# Mutating a minibinder against a Bacillales YCII-related domain-containing protein

The target is a YCII-related domain-containing protein from Bacillales.

Target sequence, possibly a single domain of the protein: MEQLEFLAIGKAKRENWLATMTPEEKAIMGKHLEYVRQMYAEGKVVLSGPCLDGAYGIIIYKAESAEDAQKFFENDPAVQTGVMDVELHPFKVGVMEGR

Starting sequence of the 94-residue minibinder: SKSEEELVRLLKQNLLDIFEILGLPDLLSPGEKENYEETVEKIARAAVRKIRETGSVEVVVGKSVFSRIPKIKIIYEMTPAGEIKAVKMTVELN

Structure prediction before any mutation:
Amino acid sequence: MEQLEFLAIGKAKRENWLATMTPEEKAIMGKHLEYVRQMYAEGKVVLSGPCLDGAYGIIIYKAESAEDAQKFFENDPAVQTGVMDVELHPFKVGVMEGR
Amino acid sequence: SKSEEELVRLLKQNLLDIFEILGLPDLLSPGEKENYEETVEKIARAAVRKIRETGSVEVVVGKSVFSRIPKIKIIYEMTPAGEIKAVKMTVELN
């Protein structure tokens, strides 16, 4: 219970991105989804998902340090390729169902 | 020029890809899951027939088709080269 929490945000770089993705962008997003599922399986993700209206997507990471969180963030294919505008913030889950 | 069947395949795939990225298949009821791709294909086929007639079509999916999914509207246009291109997407929260 000594882990810290971090909010990663990903925003589309253009209007209507979800409907207009290129084959390359779709492939990158597939790898991104795989990455997030693997990180969750490793106990490093509290939650993740997109805004259904396309505003942005989020990942809440658990990490022992900001350095580890930055590494998790930078290893995301969506971050590495620059397909989205991305941010990482220290975060604190205030309330959550099942806690 | 692309056949009706090829255009249906492309438009259907665009809809399925949007749904996959948004995680929407997880919201389908058991009955909706059973007929999911068939339902999307019927929507795509109707859209292709309309776009070939008028050059543009608005596709609406959600509540009336899939009960737990928000209403999603996508405008498709026929390009001069005979391709279908999605040009606008909106999601209604109500």

All structures and outcomes here are computed predictions, and no binding has been measured.

## Ile21Leu and Leu22Lys

The predicted effect of Ile21Leu with Leu22Lys is a steep decline in affinity from the starting design, which remains the parent sequence, the best design so far. Both positions lie in the binder's first helix, where Ile21 rests against target Leu18, Met21 and Met29, and Leu22 against target Leu18, Pro50 and Leu52. The variant cannot be placed reliably on the target. Burying a charged lysine among these nonpolar residues is a plausible cause, though the mutations are not tested separately.

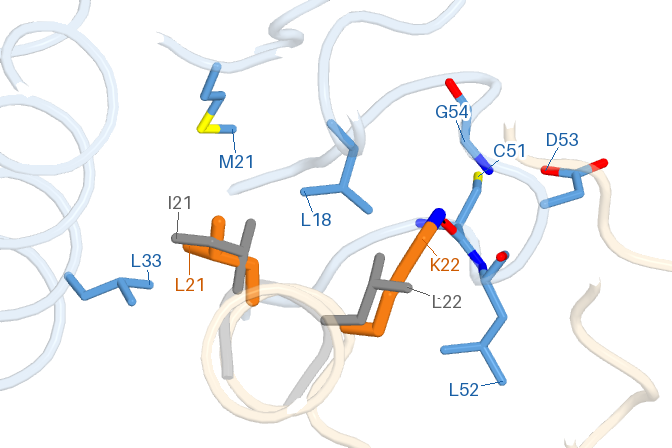
Ile21Leu and Leu22Lys near target Leu18, Met21 and Leu52, with old side chains in gray, new ones in orange and target residues in blue. Here and below, any dashes link polar atoms that lie close in one sampled model; the text follows the consensus of the predictions, so the two can differ.

## Glu20Lys and Ala86Gly

After Glu20Lys and Ala86Gly, predicted binding improves, and both mutations enter the parent sequence. In the first helix, Glu20 only grazes target Leu33, whereas Lys20 lays its long side chain against it. In the third strand, Gly86 gives up most of alanine's contact with target Ala19.

The contacts explain this gain poorly. Lys20 brings a positive charge near target Arg37, binder Asn14 and Ile18 lose their interactions with target Ala19, and binder Leu22 leaves target Pro50. The new packing may outweigh these costs.

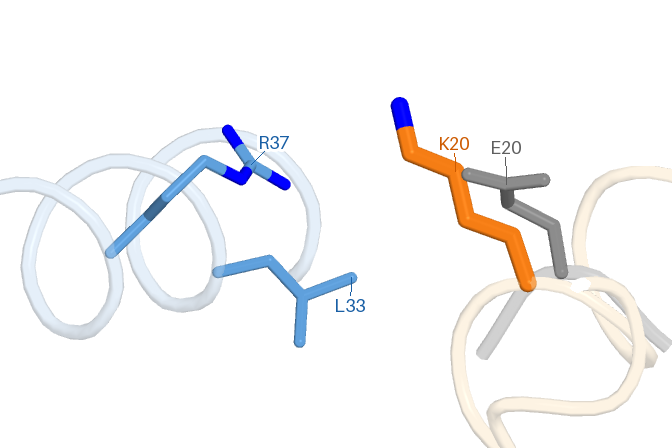
Glu20Lys beside target Leu33 and Arg37.

## Lys20Arg and Ile21Val

For the variant with Lys20Arg and Ile21Val, computed affinity stays about level, so the parent sequence is kept. Arg20 lies against target Leu33 as lysine does, and Val21, though a carbon smaller than isoleucine, still reaches target Leu18, Met21 and Met29. Both conservative mutations appear to preserve the packing that matters.

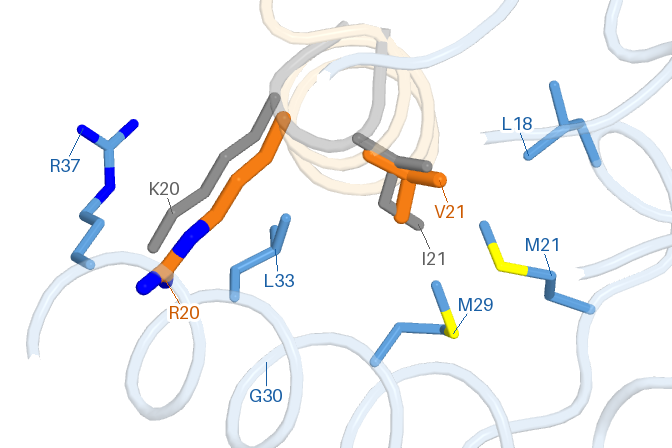
Lys20Arg and Ile21Val with target Leu18, Met21, Met29, Leu33 and Arg37.

## Ile21Gly and Met89Val

With Ile21Gly and Met89Val applied, binding is expected to be greatly reduced, and neither is kept. No dependable bound arrangement emerges. Glycine removes the side chain that meets target Leu18, Met21 and Met29, while valine shortens a third-strand residue that touches target Leu18 and makes a backbone hydrogen bond to target Asn16. Together they probably strip too much nonpolar cover from target Leu18.

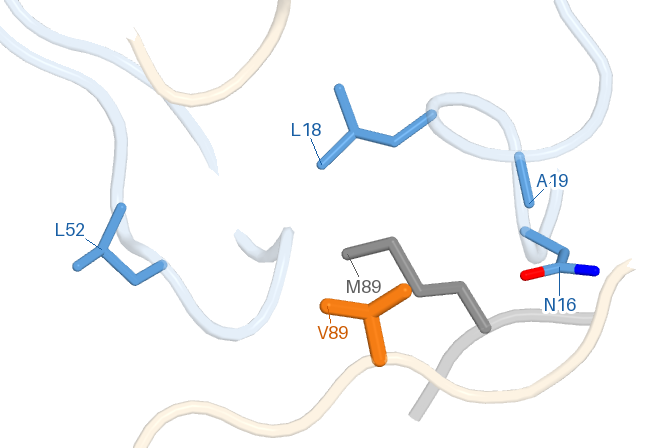
Met89Val near target Asn16, Leu18, Ala19 and Leu52.

## Gly23Ile and Gly86Val

What Gly23Ile and Gly86Val do to modelled binding is weaken it, so both glycines stay. Ile23, in a loop, turns a glancing contact with target Pro50 into packing, and Val86 does the same with target Ala19 and Thr20. Binder Asn14 and Ile18 regain target Ala19, and binder Leu22 regains target Pro50. However, binder Ile18 loses target Leu18, and binder Lys88 loses target Asn16. The added bulk may shift the binder away from more valuable contacts.

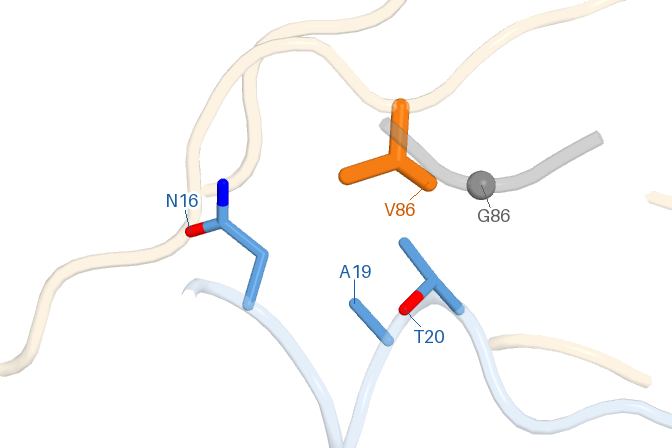
Gly86Val alongside target Asn16, Ala19 and Thr20.

## Ile21Arg and Leu22Phe

The variant with Ile21Arg and Leu22Phe is predicted to bind far less tightly than the parent sequence and is dropped. Both original side chains meet target Leu18, but the variant's position is too uncertain for new contacts to be read. Arginine's charge presumably suits this greasy patch poorly, and a rigid phenyl ring next door may add crowding.

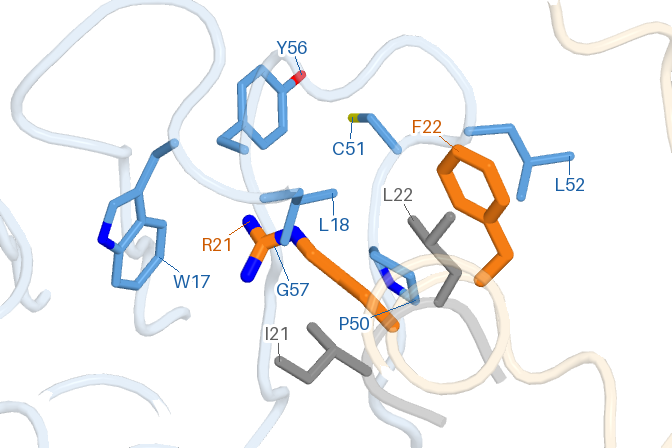
Ile21Arg and Leu22Phe with target Trp17, Leu18, Pro50, Leu52 and Tyr56.

## Ile21Thr and Lys88Met

The prediction for Ile21Thr with Lys88Met is a large loss of affinity, leaving the parent sequence unchanged. On the third strand, Met88 keeps lysine's contact with target Asn16. Thr21 holds on to target Leu18 but loses target Met21 and Met29. Valine, of nearly the same shape, retains those contacts, so threonine's polar hydroxyl is a likelier problem than its size.

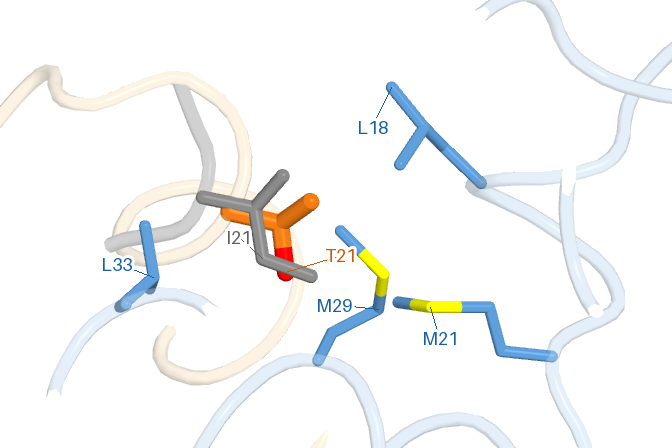
Ile21Thr facing target Leu18, Met21, Met29 and Leu33.

## Asp17Tyr and Gly86Leu

After Asp17Tyr and Gly86Leu, computed binding is sharply reduced, and the pair is discarded. In the parent sequence, first-helix Asp17 lies against target Lys26 and forms a salt bridge with it, which neutral tyrosine cannot do. Leucine also adds bulk where Gly86 just brushes target Ala19 and Thr20. Either could be responsible, and the variant yields no trustworthy complex to inspect.

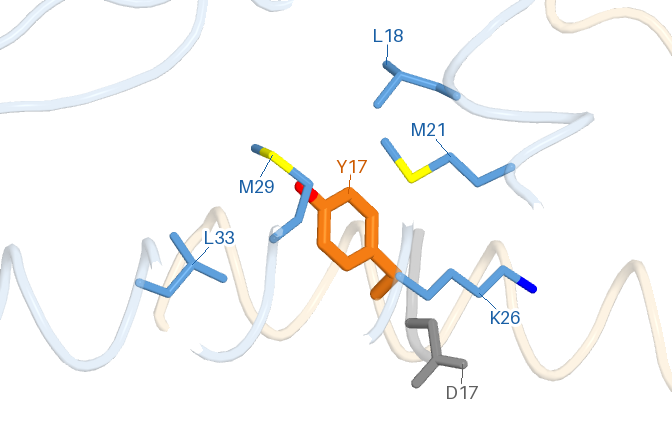
Asp17Tyr near target Lys26, Met21 and Met29.

## Asn14Tyr and Pro70Trp

For the variant with Asn14Tyr and Pro70Trp, predicted affinity falls, and the parent sequence stands. Tyr14, in the first helix, skims target Lys26 just as asparagine does, while Trp70 takes over the loop proline's contact with target Leu52. Binder Leu22 gains target Pro50, and binder Met89 gains target Asp53. These contacts do not account for the decline.

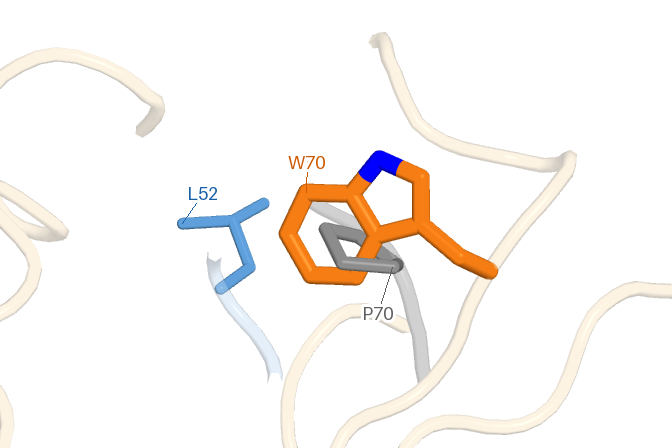
Pro70Trp next to target Leu52.

## Ile21Leu and Lys88Gln

With Ile21Leu and Lys88Gln applied, modelled binding is roughly maintained, and neither is adopted. Leu21 keeps target Leu18, Met21 and Met29 and also reaches target Leu33, while Gln88 still meets target Asn16. Since leucine is tolerated here, Leu22Lys becomes the stronger suspect in its earlier pairing with Ile21Leu.

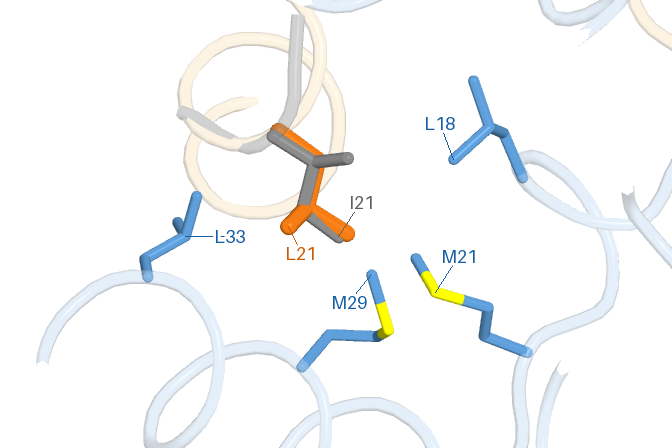
Ile21Leu among target Leu18, Met21, Met29 and Leu33.

## Ile21Leu and Leu22Met

Ile21Leu and Leu22Met leave predicted binding much as it is, so the parent sequence again stays. Leu21 once more adds target Leu33. Met22 keeps target Leu18 but lets go of target Leu52, which binder Val91 also loses. The gain and losses may cancel, or may each count for little.

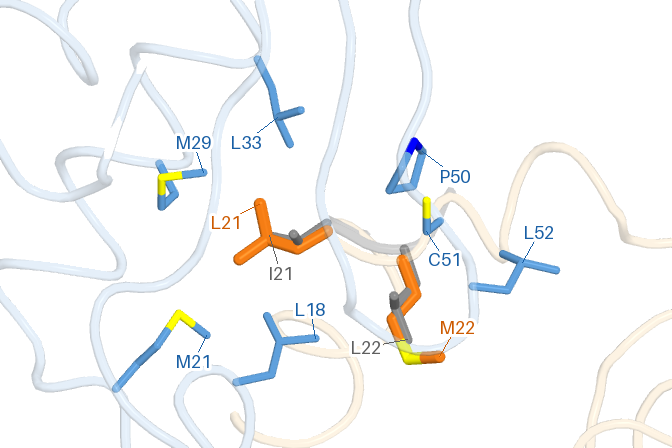
Ile21Leu and Leu22Met with target Leu18, Met21, Met29, Leu33 and Leu52.

## Ile21Val and Leu22Met

The variant with Ile21Val and Leu22Met is expected to bind more tightly than the parent sequence, and replaces it. Val21 preserves the contacts with target Leu18, Met21 and Met29, while Met22 touches target Leu18 and gives up target Leu52.

Only position 21 differs from the previous variant, so valine is favored over leucine when Met22 is present. Yet Ile21Val brings no gain alongside Lys20Arg. Compact valine and flexible methionine may fit well together, although no new contact explains the improvement.

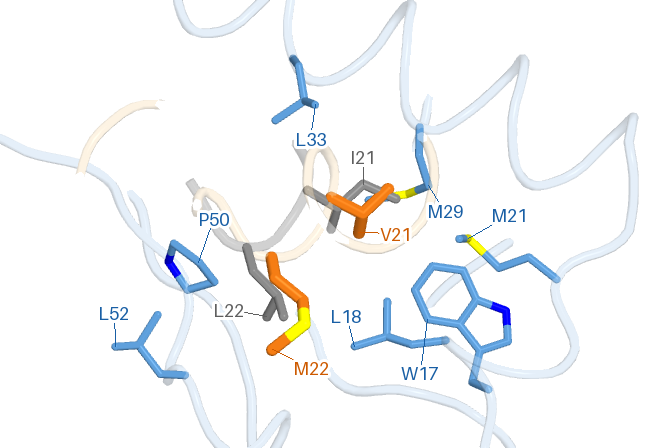
Ile21Val and Leu22Met near target Leu18, Met21, Met29, Pro50 and Leu52.

## Asn14Asp and Lys85Gln

The computed result of Asn14Asp with Lys85Gln is improved affinity, and both are carried forward. Asn14 hardly engages target Lys26, but the similarly sized, negatively charged Asp14 forms a salt bridge with it, joining binder Asp17 one helical turn away. Position 85, on the third strand, has no lasting target contact before or after. The salt bridge is the likelier explanation, though an indirect effect of Gln85 remains possible.

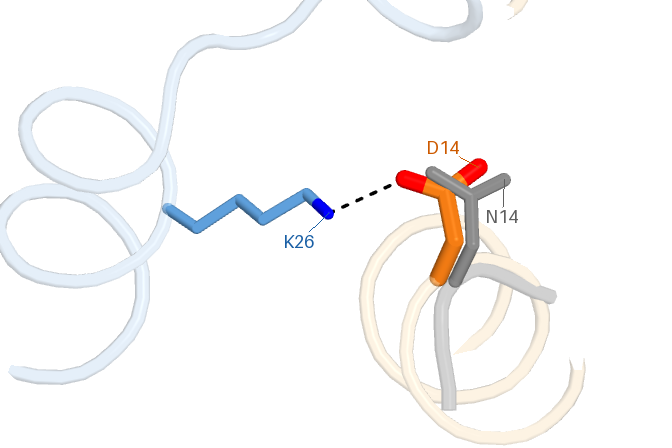
Asn14Asp beside target Lys26.

## Asp17Pro and Gly86Ser

After Asp17Pro and Gly86Ser, predicted binding is much weaker, and neither is retained. The variant has no well-defined placement on the target. Proline removes a carboxylate that pairs with target Lys26 and, lacking a backbone amide hydrogen, probably disturbs the first helix too. Any contribution from Ser86, at a position near target Ala19 and Thr20, cannot be separated out.

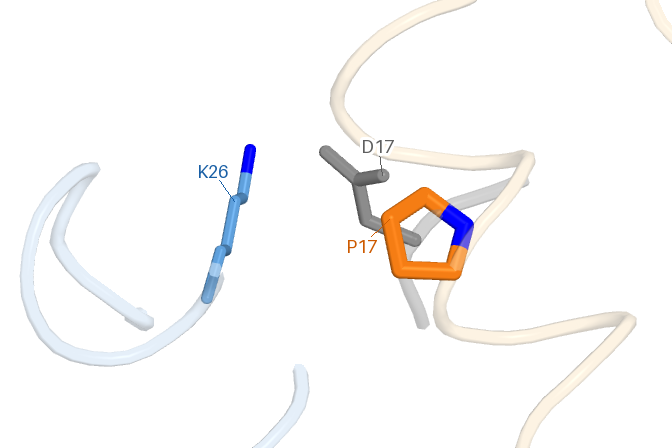
Asp17Pro near target Lys26, with the variant superimposed on the parent sequence's pose.

## Lys20Glu and Gly86Ala

For the variant with Lys20Glu and Gly86Ala, which restores two starting residues, modelled affinity falls steeply, so Lys20 and Gly86 remain. Glu20 still lies against target Leu33 and Ala86 recovers target Ala19, but binder Met22 loses target Leu18. As with Gly86Val, a side chain at position 86 accompanies a lost contact to that leucine. This suggests a small repositioning of the binder, though neither variant isolates the cause.

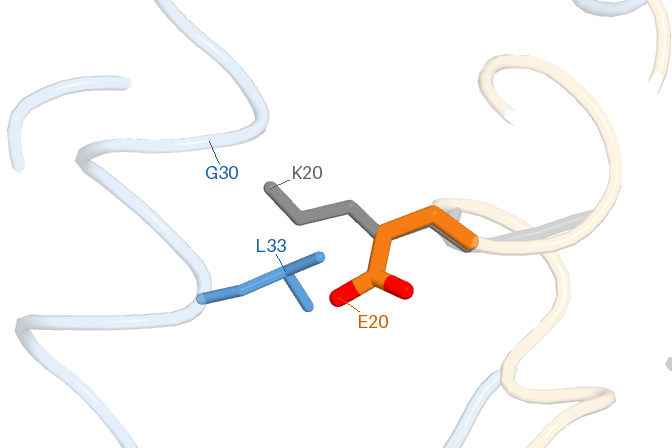
Lys20Glu with target Gly30 and Leu33.

## Ile18Leu and Lys88Gln

With Ile18Leu and Lys88Gln applied, binding is predicted to drop substantially, and the variant is set aside. The new first-helix leucine still touches target Leu18, and Gln88 still touches target Asn16, but binder Asp17 loses its salt bridge to target Lys26. Because Lys88Gln is tolerated in an earlier variant, suspicion falls on Ile18Leu, whose different branching may alter how the helix sits.

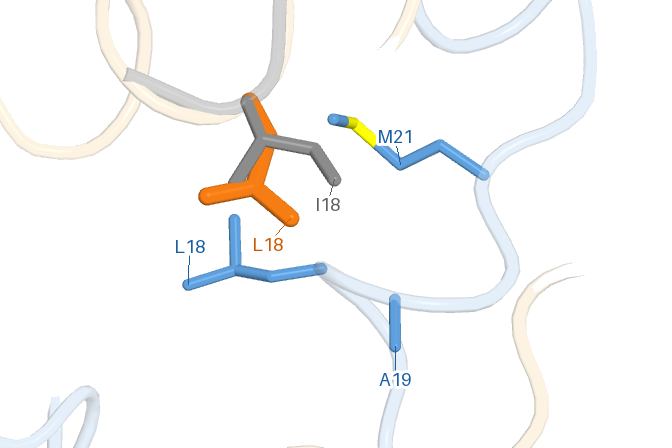
Binder Ile18Leu opposite target Leu18, Ala19 and Met21.

## Val21Tyr and Met89Val

What Val21Tyr and Met89Val do to computed binding is weaken it severely, and neither is kept. Tyr21 retains valine's partners, adds target Lys26 and Leu33, and hydrogen bonds to that lysine's backbone. Val89 keeps target Leu18 and adds target Ala19, but loses the backbone hydrogen bond to target Asn16. The large ring may wedge the helix out of place, or valine may loosen the strand, despite the extra contacts.

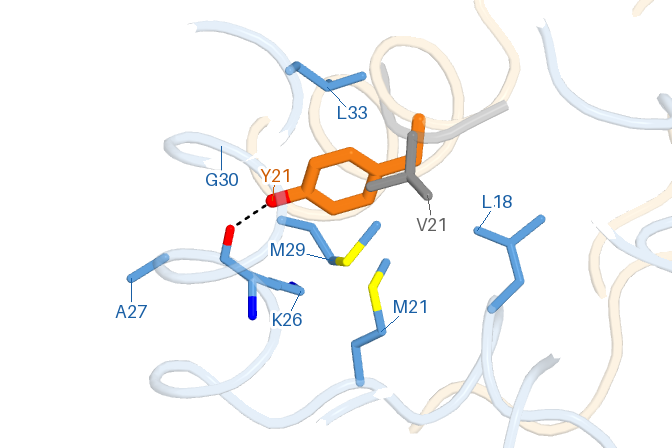
Val21Tyr among target Leu18, Met21, Lys26, Met29 and Leu33.

## Asp14Lys and Met89Phe

The variant with Asp14Lys and Met89Phe is expected to bind far more weakly than the parent sequence and is not adopted. Lys14 replaces the salt bridge to target Lys26 with a nearby like charge. Phe89 preserves methionine's interactions with target Asn16 and Leu18, but binder Met22 loses that leucine. Charge repulsion is a reasonable explanation, perhaps compounded by the ring's bulk.

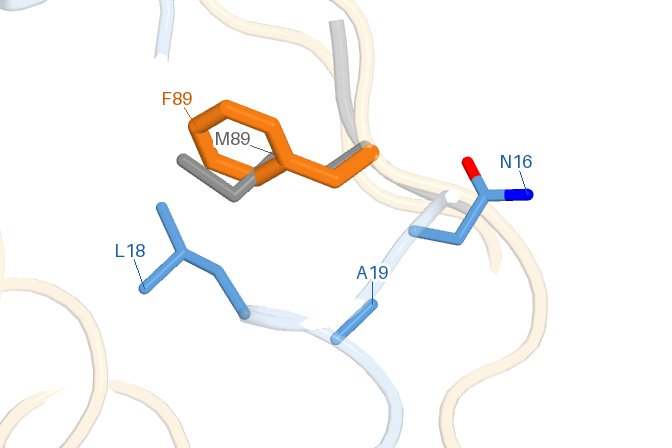
Met89Phe near target Asn16, Leu18 and Ala19.

## Met22Leu and Leu93Gln

The prediction for Met22Leu with Leu93Gln is no real change in affinity, so the parent sequence is retained. Leu22 keeps target Leu18 and regains target Leu52, while binder Leu27 loses the latter. Loop position 93 trades a faint contact with target Asp53 for one with target Leu52. Position 22 seems to accept either leucine or methionine.

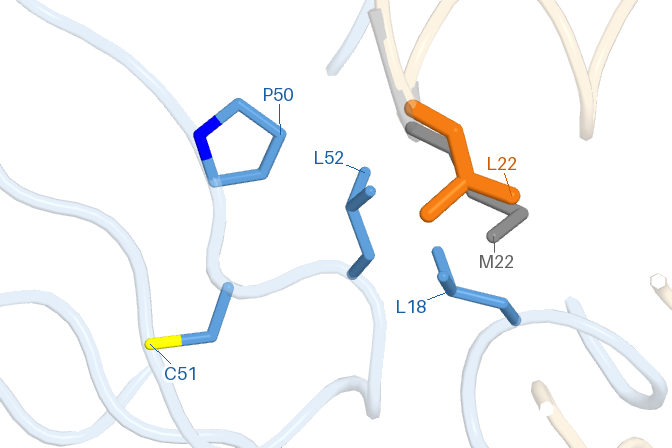
Met22Leu with target Leu18, Pro50, Cys51 and Leu52.

## The final design

The best design carries Asn14Asp, Glu20Lys, Ile21Val, Leu22Met, Lys85Gln and Ala86Gly. It is predicted to bind far better than the starting design, with a confidently modelled interface.

Final sequence: SKSEEELVRLLKQDLLDIFKVMGLPDLLSPGEKENYEETVEKIARAAVRKIRETGSVEVVVGKSVFSRIPKIKIIYEMTPAGEIQGVKMTVELN

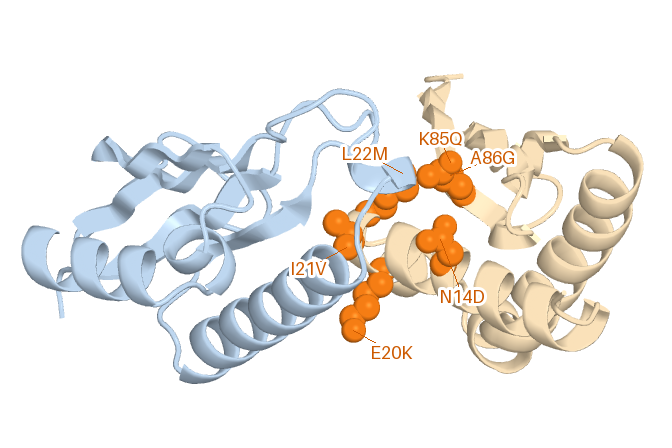
The whole final complex, with the target in pale blue, the binder in pale orange and side chains that differ from the start as orange spheres.

## What this target wants from a binder

The predictions favor a closely fitted nonpolar cluster around target Leu18, supplied by binder Ile18, Val21, Met22 and Met89. Position 21 also covers target Met21 and Met29 and suits an aliphatic side chain, with valine doing best beside Met22. Position 22 accepts leucine as well.

Around this cluster, they favor aspartates at binder positions 14 and 17 to pair with target Lys26, and a backbone hydrogen bond from binder Met89 to target Asn16. Binder Lys20, against target Leu33, is preferred in combination with Gly86, and arginine appears to be an acceptable substitute for the lysine. Binder Leu27 and Pro70 cover target Leu52, while binder Lys88 and Val91 meet target Asn16 and Asp53, respectively.

The predictions disfavor variants with charged or aromatic residues at binder positions 21 and 22, glycine or threonine at 21, lysine at 14, or a side chain restored at 86. Variants replacing binder Asp17, Ile18 or Met89 also fare badly. Because the mutations come in pairs, these individual preferences are inferences. Overall, preserving the fit around target Leu18 and the salt bridges to target Lys26 appears to matter more than adding contacts.